Nanobody variants against the flagellar rod protein FlgF

The starting design was a 118-residue nanobody (VHH) modelled against the flagellar basal-body rod protein FlgF from a Deltaproteobacteria bacterium.

Starting design: EVQLVESGGGLVQPGGSLRLSCAASGFKFRNYAMSWVRQAPGKGLEWIGRIFSGGYPKYNPSLQSLVTISRDNSKNTLYLQMNSLRAEDTATYYCARNRWYSDEFDYWGQGTTVTVSS

Target: MKTEFASGIVTAALAIEKKMRIIADNVANINTPGYKKEIAVFSSRPFAQATLLVEMKGELDLRQGPLQSTGNPFDMAIGSEGFFVLQGPEGIRYTRKGSFRLDPEGYLVTADGHYVMGRNGRIMVEGKAFVVDEQGDVLVDGEPVDTLRIVSFPKGASLLREGHGLFRYEGDEGLIEEVEAPMVKQGFLEGSNVEGVEEMVELIETSRLFEAYQKVLQTMDEMADEAIRTIARI

The predicted pose of the binder on its target:
Amino acid sequence: MKTEFASGIVTAALAIEKKMRIIADNVANINTPGYKKEIAVFSSRPFAQATLLVEMKGELDLRQGPLQSTGNPFDMAIGSEGFFVLQGPEGIRYTRKGSFRLDPEGYLVTADGHYVMGRNGRIMVEGKAFVVDEQGDVLVDGEPVDTLRIVSFPKGASLLREGHGLFRYEGDEGLIEEVEAPMVKQGFLEGSNVEGVEEMVELIETSRLFEAYQKVLQTMDEMADEAIRTIARI
Amino acid sequence: EVQLVESGGGLVQPGGSLRLSCAASGFKFRNYAMSWVRQAPGKGLEWIGRIFSGGYPKYNPSLQSLVTISRDNSKNTLYLQMNSLRAEDTATYYCARNRWYSDEFDYWGQGTTVTVSS
Repeated sequence: MKTEFASGIVTAALAIEKKMRIIADNVANINTPGYKKEIAVFSSRPFAQATLLVEMKGELDLRQGPLQSTGNPFDMAIGSEGFFVLQGPEGIRYTRKGSFRLDPEGYLVTADGHYVMGRNGRIMVEGKAFVVDEQGDVLVDGEPVDTLRIVSFPKGASLLREGHGLFRYEGDEGLIEEVEAPMVKQGFLEGSNVEGVEEMVELIETSRLFEAYQKVLQTMDEMADEAIRTIARI
Repeated sequence: EVQLVESGGGLVQPGGSLRLSCAASGFKFRNYAMSWVRQAPGKGLEWIGRIFSGGYPKYNPSLQSLVTISRDNSKNTLYLQMNSLRAEDTATYYCARNRWYSDEFDYWGQGTTVTVSS
């Protein structure tokens, strides 16, 4: 009974600690282009007769952040759901951060050198006039060269955040869908969807809850120690 | 269920031409790069080429002048046109689906046999 009750409280405290990490990461990225905040989703299930086991997982909040005009032709935002497809040295990655540039060979890349992928592979920009329309069609000096791959994932997909705005998909690649109307806006960057004041309040409240659970665990340890000392005197 | 079915193989004389087809089903064909691979009797696999979802082909340089890969996304069909066939082109020809933006293949057809002989 006490061991089962303590296990429930420990798992709840660990879940709350994980929530604090999620919120802190969100706050740290309030100014990160394309950032999608995580939200904590809690569930409980029976564990022993009178005890519930609290489980927590992070889910991405994919709501669009505000679009900000930059005037840079290599900046673009997706006006719908979806992600740009990137190719890097460790494989395929996905992003909402449309801050791109040209590498020395003329390929469209991210700042980290990940290739931005079109329907025909890497996108080469050989020319002066780089234009991307709302469907993601890429024109260079008025000539069509490719179409950006913009994809969405099934609800509940396992998207792993890898930093620098990158996501890795660990699900069935056959479930990946093309976004038919991506509403690409060249010259814009999508801002973070984190609401800073609300996130800071959530961090404070979650920290207080974590401290409360720690105090419960400390009290339970003190009660166990007291019982042991009482038994030993007898 | 992902299925790839090759057809169009057979006996052809040296210098002849042949068009192979690969009918795809069970997946969104238009989203995947597709490849042709061949295996001559007693030999290893030889990659012929790949065609991206947007229709741009990339070939094995040693075969580039002899083959043309195309696709029809409305019919879910991949094609291999081979010209000026030689006896060394005798092989089983396979259609393969590339993994998402990868050189690796996750599904293969059963193959169709091409024999170049007098």

The structures and all effects on binding were computed, not measured. Numbering runs sequentially along each chain and follows no antibody scheme.

All three binder CDRs met the target. In CDR1, Lys28 formed a salt bridge with target Glu177, Tyr32 reached a target helix, and Arg30 lay near the like charge of target Arg119. CDR2 ran along the target loop from Arg119 to Gly121, held largely by backbone hydrogen bonds. In CDR3, Trp100 lay against target Ile92, Val151, Glu173 and Ile176, while Tyr101 covered neighbouring strand residues. Each trial was compared with the reference, meaning the best design so far.

Trial 1. Y101A replaced the CDR3 tyrosine that rested on target Val85, Ile92, Met117 and Arg149 and hydrogen-bonded to Arg149 and the Gly118 backbone. The verdict was reduced predicted binding. The variant could not be placed with confidence. A methyl group was probably too small to cover this largely hydrophobic patch.

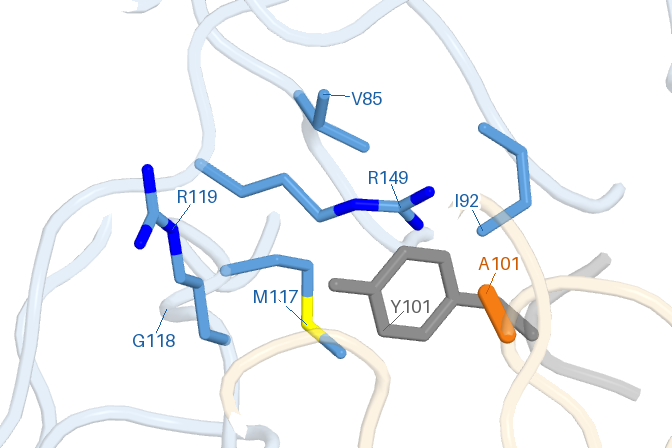
Y101A near target Val85, Ile92, Met117 and Arg149, with the old side chain gray, the new one orange and target residues blue. The close-ups each come from a single predicted structure, whose polar contacts are dashed; some don't hold up in repeat predictions, and the text doesn't count them.

Trial 2. N31H changed a CDR1 asparagine whose backbone hydrogen-bonded to target Arg149. The variant was predicted to be a far weaker binder than the reference. No reliable binding arrangement emerged. A backbone bond alone does not explain this sensitivity, although the larger ring may have fitted poorly.

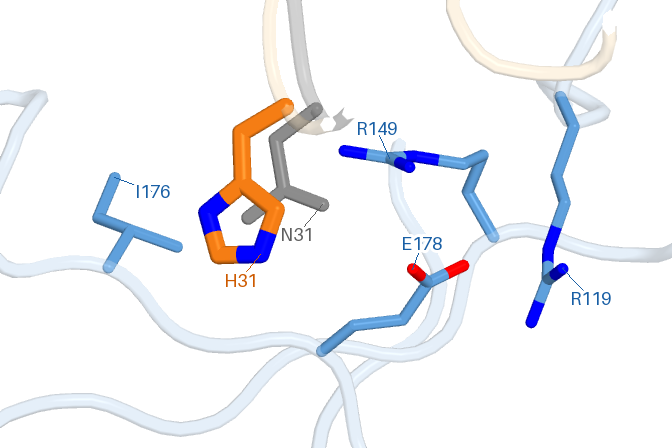
N31H with target Arg119, Arg149, Ile176 and Glu178.

Trial 3. Y32F removed the hydroxyl from a CDR1 tyrosine that hydrogen-bonded to the backbone of target Glu173 and Gly174. In the model, this variant engaged the target more strongly than the reference did, and it became the new reference. Phe32 lay against the same helical residues. Binder Lys28 gained packing with target Glu177, and binder Arg30 a salt bridge with target Glu180. A plain ring may have settled more easily here, with no hydroxyl to strip of water and align.

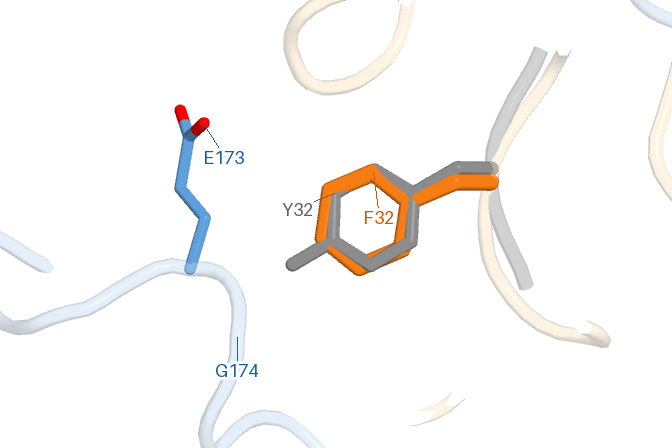
Y32F beside target Glu173 and Gly174.

Trial 4. R99N replaced a CDR3 arginine that only grazed target Glu173. In terms of predicted binding, it was a large step backward from the reference. The variant's placement was uncertain. So marginal a contact does not account for the loss; Arg99 may have supported the loop's shape or offset nearby negative charge.

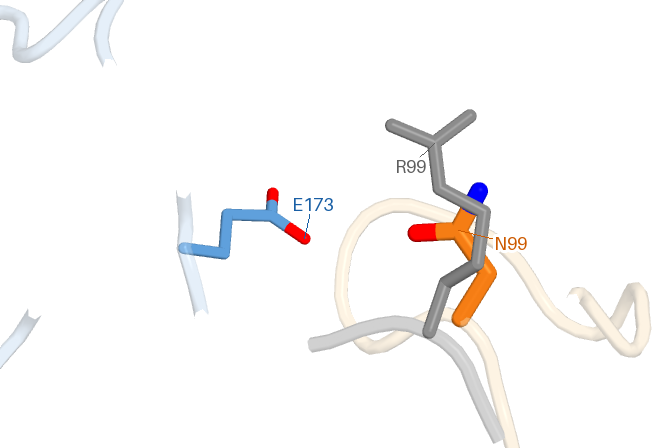
R99N near target Glu173, with the variant laid onto the earlier design's pose.

Trial 5. Y101L put an aliphatic side chain in place of the ring that contacted target Val85, Ile92, Met117 and Arg149 and bonded to the Gly118 backbone. For this variant, the predicted strength of binding stayed about the same, and the reference kept Tyr101. Leu101 touched target Ile92 and Arg149. Set beside the alanine result, this suggested that hydrophobic bulk mattered more than aromaticity or the hydroxyl.

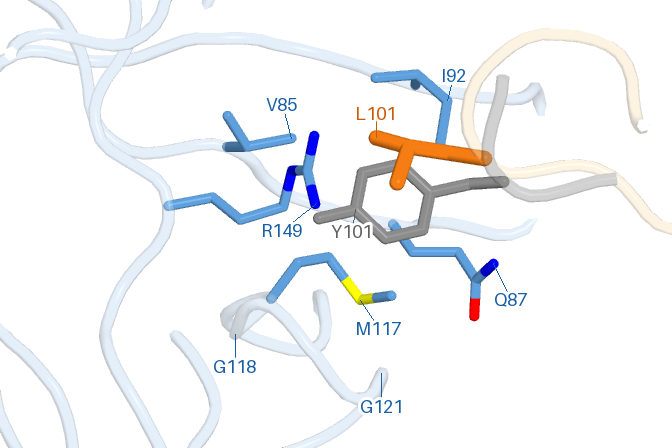
Y101L among target Val85, Ile92, Met117, Gly118 and Arg149.

Trial 6. G54R added a long, charged side chain to a CDR2 glycine whose backbone hydrogen-bonded to target Arg119 and Asn120. Relative to the reference, computed affinity was sharply lowered. The model gave no dependable complex. The close approach of the two backbones probably relied on glycine's small size or conformational freedom.

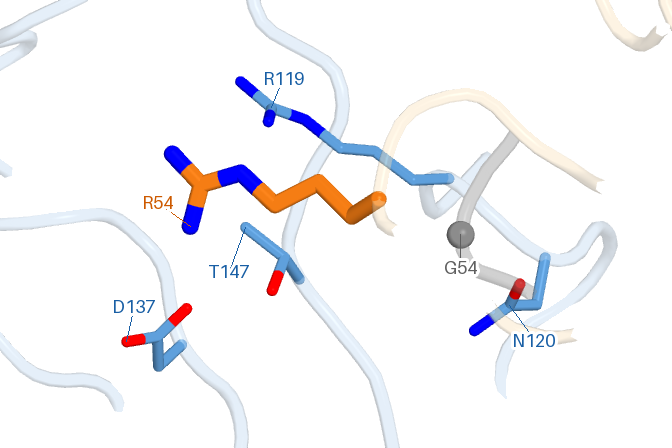
G54R with target Arg119, Asn120, Asp137 and Thr147.

Trial 7. Y56S shortened a CDR2 residue that leaned on target Asn120 and bonded to it through the binder backbone. The verdict was improved predicted binding, and Ser56 joined Phe32 in the reference. Serine kept both interactions. Binder Arg30 gained a backbone hydrogen bond to target Arg119, and binder Tyr101 reached target Gly121. In exchange, binder Lys28 and Trp100 lost packing with target Glu177 and Ile92 respectively, and binder Ser53 lost its bond to target Arg149. The smaller residue may have let the nanobody shift into a better fit.

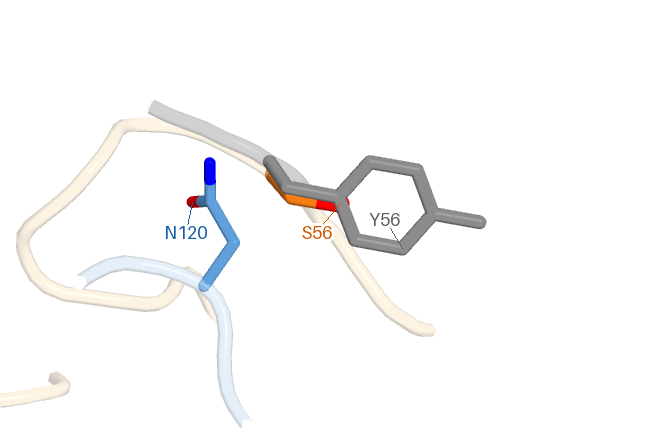
Y56S beside target Asn120.

Trial 8. S56H put a ring back where serine contacted target Asn120. The variant was predicted to be a weaker binder than the reference. His56 held the same local contacts, but the preceding shift largely reversed. The new contacts of binder Arg30 and Tyr101 disappeared, while binder Ser53 regained target Arg149 and binder Trp100 engaged target Ile92 and Tyr94. Both rings at position 56 thus seemed to encourage a less favorable seating.

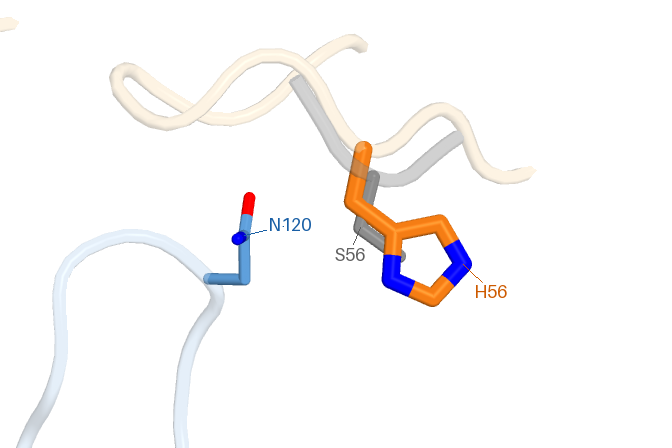
S56H beside target Asn120.

Trial 9. G54Y placed an aromatic side chain on the glycine that paired backbone to backbone with target Arg119. As modelled, the variant engaged the target far less strongly than the reference did. Its position on the target was unresolved. Because neutral tyrosine fared like arginine, bulk or backbone strain was a likelier cause than charge.

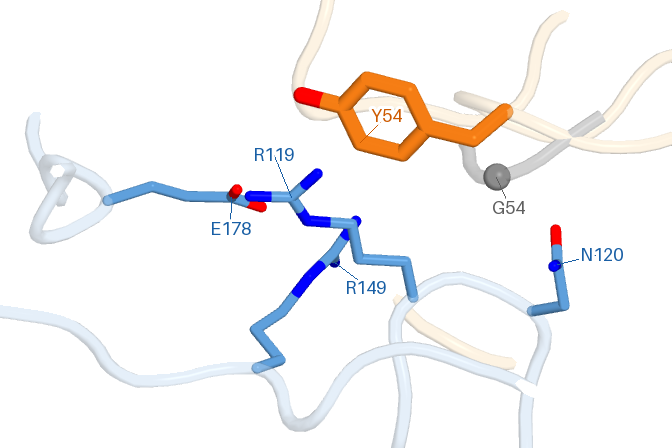
G54Y with target Arg119, Asn120, Arg149 and Glu178.

Trial 10. S53K replaced a CDR2 serine that hydrogen-bonded to the backbone of target Arg119. In terms of expected binding, this was a major step backward from the reference. No convincing complex was obtained. Lysine would have brought both length and positive charge close to target Arg119 and Arg149, and either could have hurt.

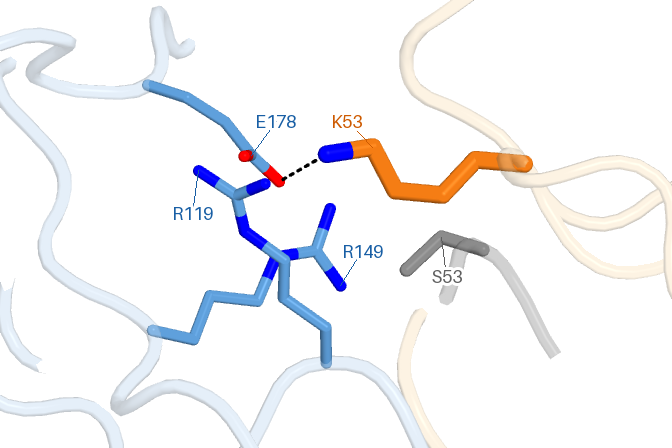
S53K near target Arg119, Arg149 and Glu178.

Trial 11. F52G removed the CDR2 phenyl ring that rested against target Asn120. For this variant, the predicted strength of binding shrank greatly. It could not be positioned reliably. Glycine presumably gave up the packing surface and may also have loosened a loop already rich in glycine.

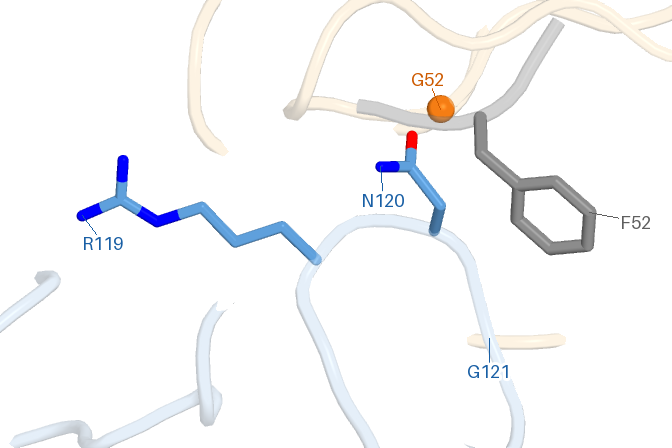
F52G beside target Arg119, Asn120 and Gly121.

Trial 12. F52S+S56Y changed two CDR2 residues that both contacted target Asn120. Relative to the reference, predicted affinity was lowered. Both new residues touched Asn120, and Ser52 hydrogen-bonded to it, but the backbone bonds from binder positions 55 and 56 were lost. Binder Tyr101 lost target Gln87 and Gly121, while binder Ser53 and Trp100 made the same gains as in trial 8. The result was consistent with a preference for a small residue at 56, though the two replacements' shares could not be separated.

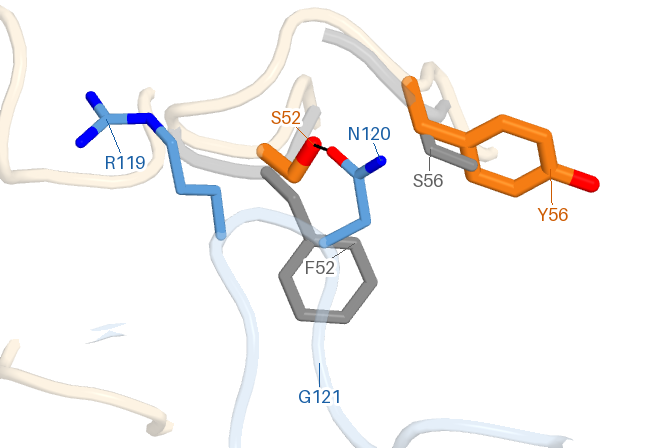
F52S+S56Y along target Arg119, Asn120 and Gly121.

Trial 13. S53V+P57T replaced the serine bonded to the target Arg119 backbone and a CDR2 proline with no consistent target contact. The verdict was improved predicted binding, and both replacements were carried forward. Val53 paired backbone to backbone with target Arg119 and nestled against Arg119 and Arg149, while Thr57 found no regular partner. Binder Tyr101 gained packing with target Arg149, and binder Arg30 lost its bond to target Arg119. Valine plausibly suited the arginines' aliphatic stems, but removing proline may also have helped the loop, so neither replacement could be credited alone.

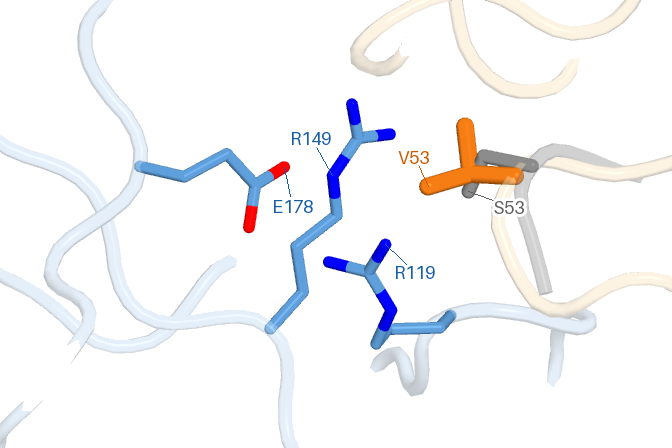
S53V near target Arg119, Arg149 and Glu178.

Trial 14. N31Y+V53D altered the asparagine that contacted target Arg149 and Glu178 and the valine lying against target Arg119 and Arg149. The variant was predicted to be a much weaker binder than the reference. Tyr31 kept the asparagine's contacts. Asp53 formed a salt bridge with target Arg149, but lost the backbone bond to Arg119 and sat near negatively charged Glu178. Binder Arg30 approached the like charge of target Arg119, and binder Tyr101 lost packing with target Arg149. These costs may have outweighed the salt bridge, although a ring at 31 had also fared badly in trial 2.

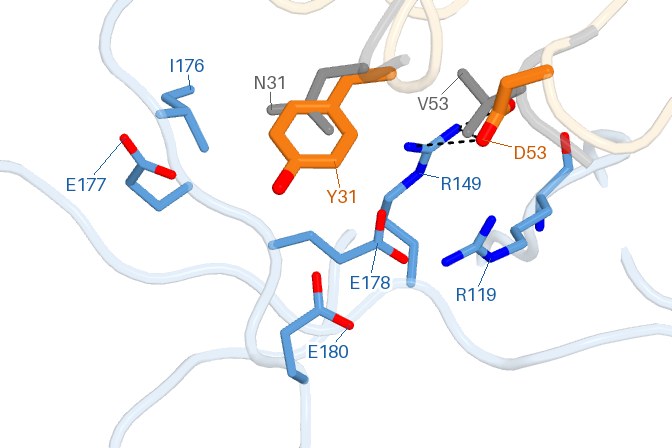
N31Y+V53D with target Arg119, Arg149, Glu177 and Glu178.

Trial 15. V53W greatly enlarged the residue lodged against target Arg119 and Arg149. In the prediction, this variant engaged the target far less strongly than the reference did. No trustworthy placement was found. The indole was probably too large for the space, which suggested that size had also counted against lysine.

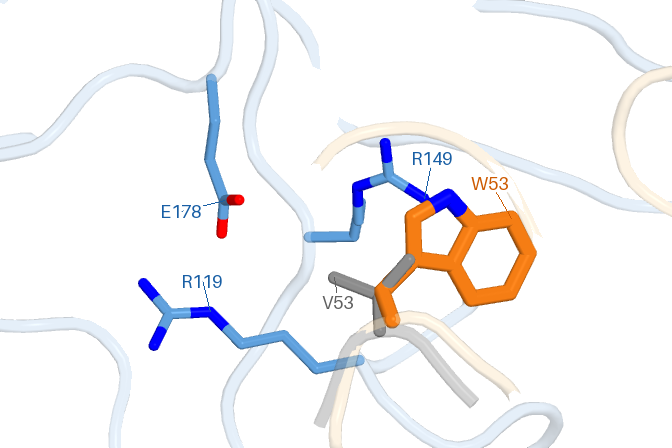
V53W near target Arg119, Arg149 and Glu178.

The best design overall came from trial 13 and carried Y32F+S53V+Y56S+P57T. Its interface was modelled with confidence, and its predicted binding was far better than that of the starting design.

Final design: EVQLVESGGGLVQPGGSLRLSCAASGFKFRNFAMSWVRQAPGKGLEWIGRIFVGGSTKYNPSLQSLVTISRDNSKNTLYLQMNSLRAEDTATYYCARNRWYSDEFDYWGQGTTVTVSS

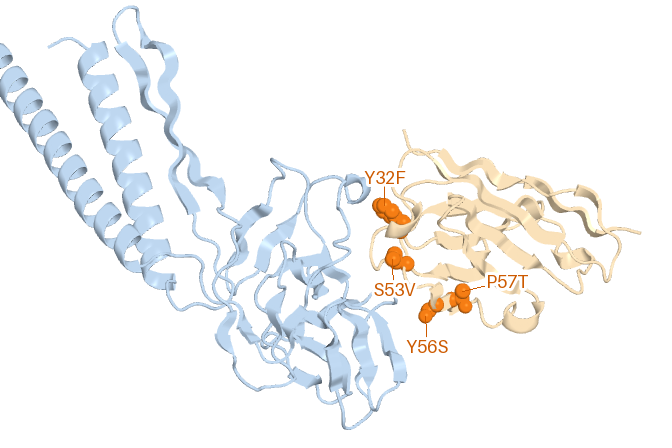
The whole final complex, with the target pale blue, the binder pale orange and the side chains that differ from the start as orange spheres.

For this target, the predictions favored a compact CDR2 whose backbone could follow target Arg119 and Asn120: phenylalanine at binder position 52, a small uncharged residue at 53 (valine, tested only together with Thr57), glycine at 54 and serine at 56. In CDR1, they favored keeping Asn31 and laying a plain phenyl ring at 32 against the target helix. In CDR3, they favored retaining Arg99 and a substantial hydrophobic side chain at 101, either tyrosine or leucine. Binder Trp100 and Lys28 also contributed contacts but were never varied.

The predictions disfavored glycine at 52, alanine at 101, rings at 31 or 56, bulky residues at 53 or 54, and probably either charge at 53. Close fit and intact backbone pairing appeared to count for more than an added side-chain hydrogen bond or salt bridge.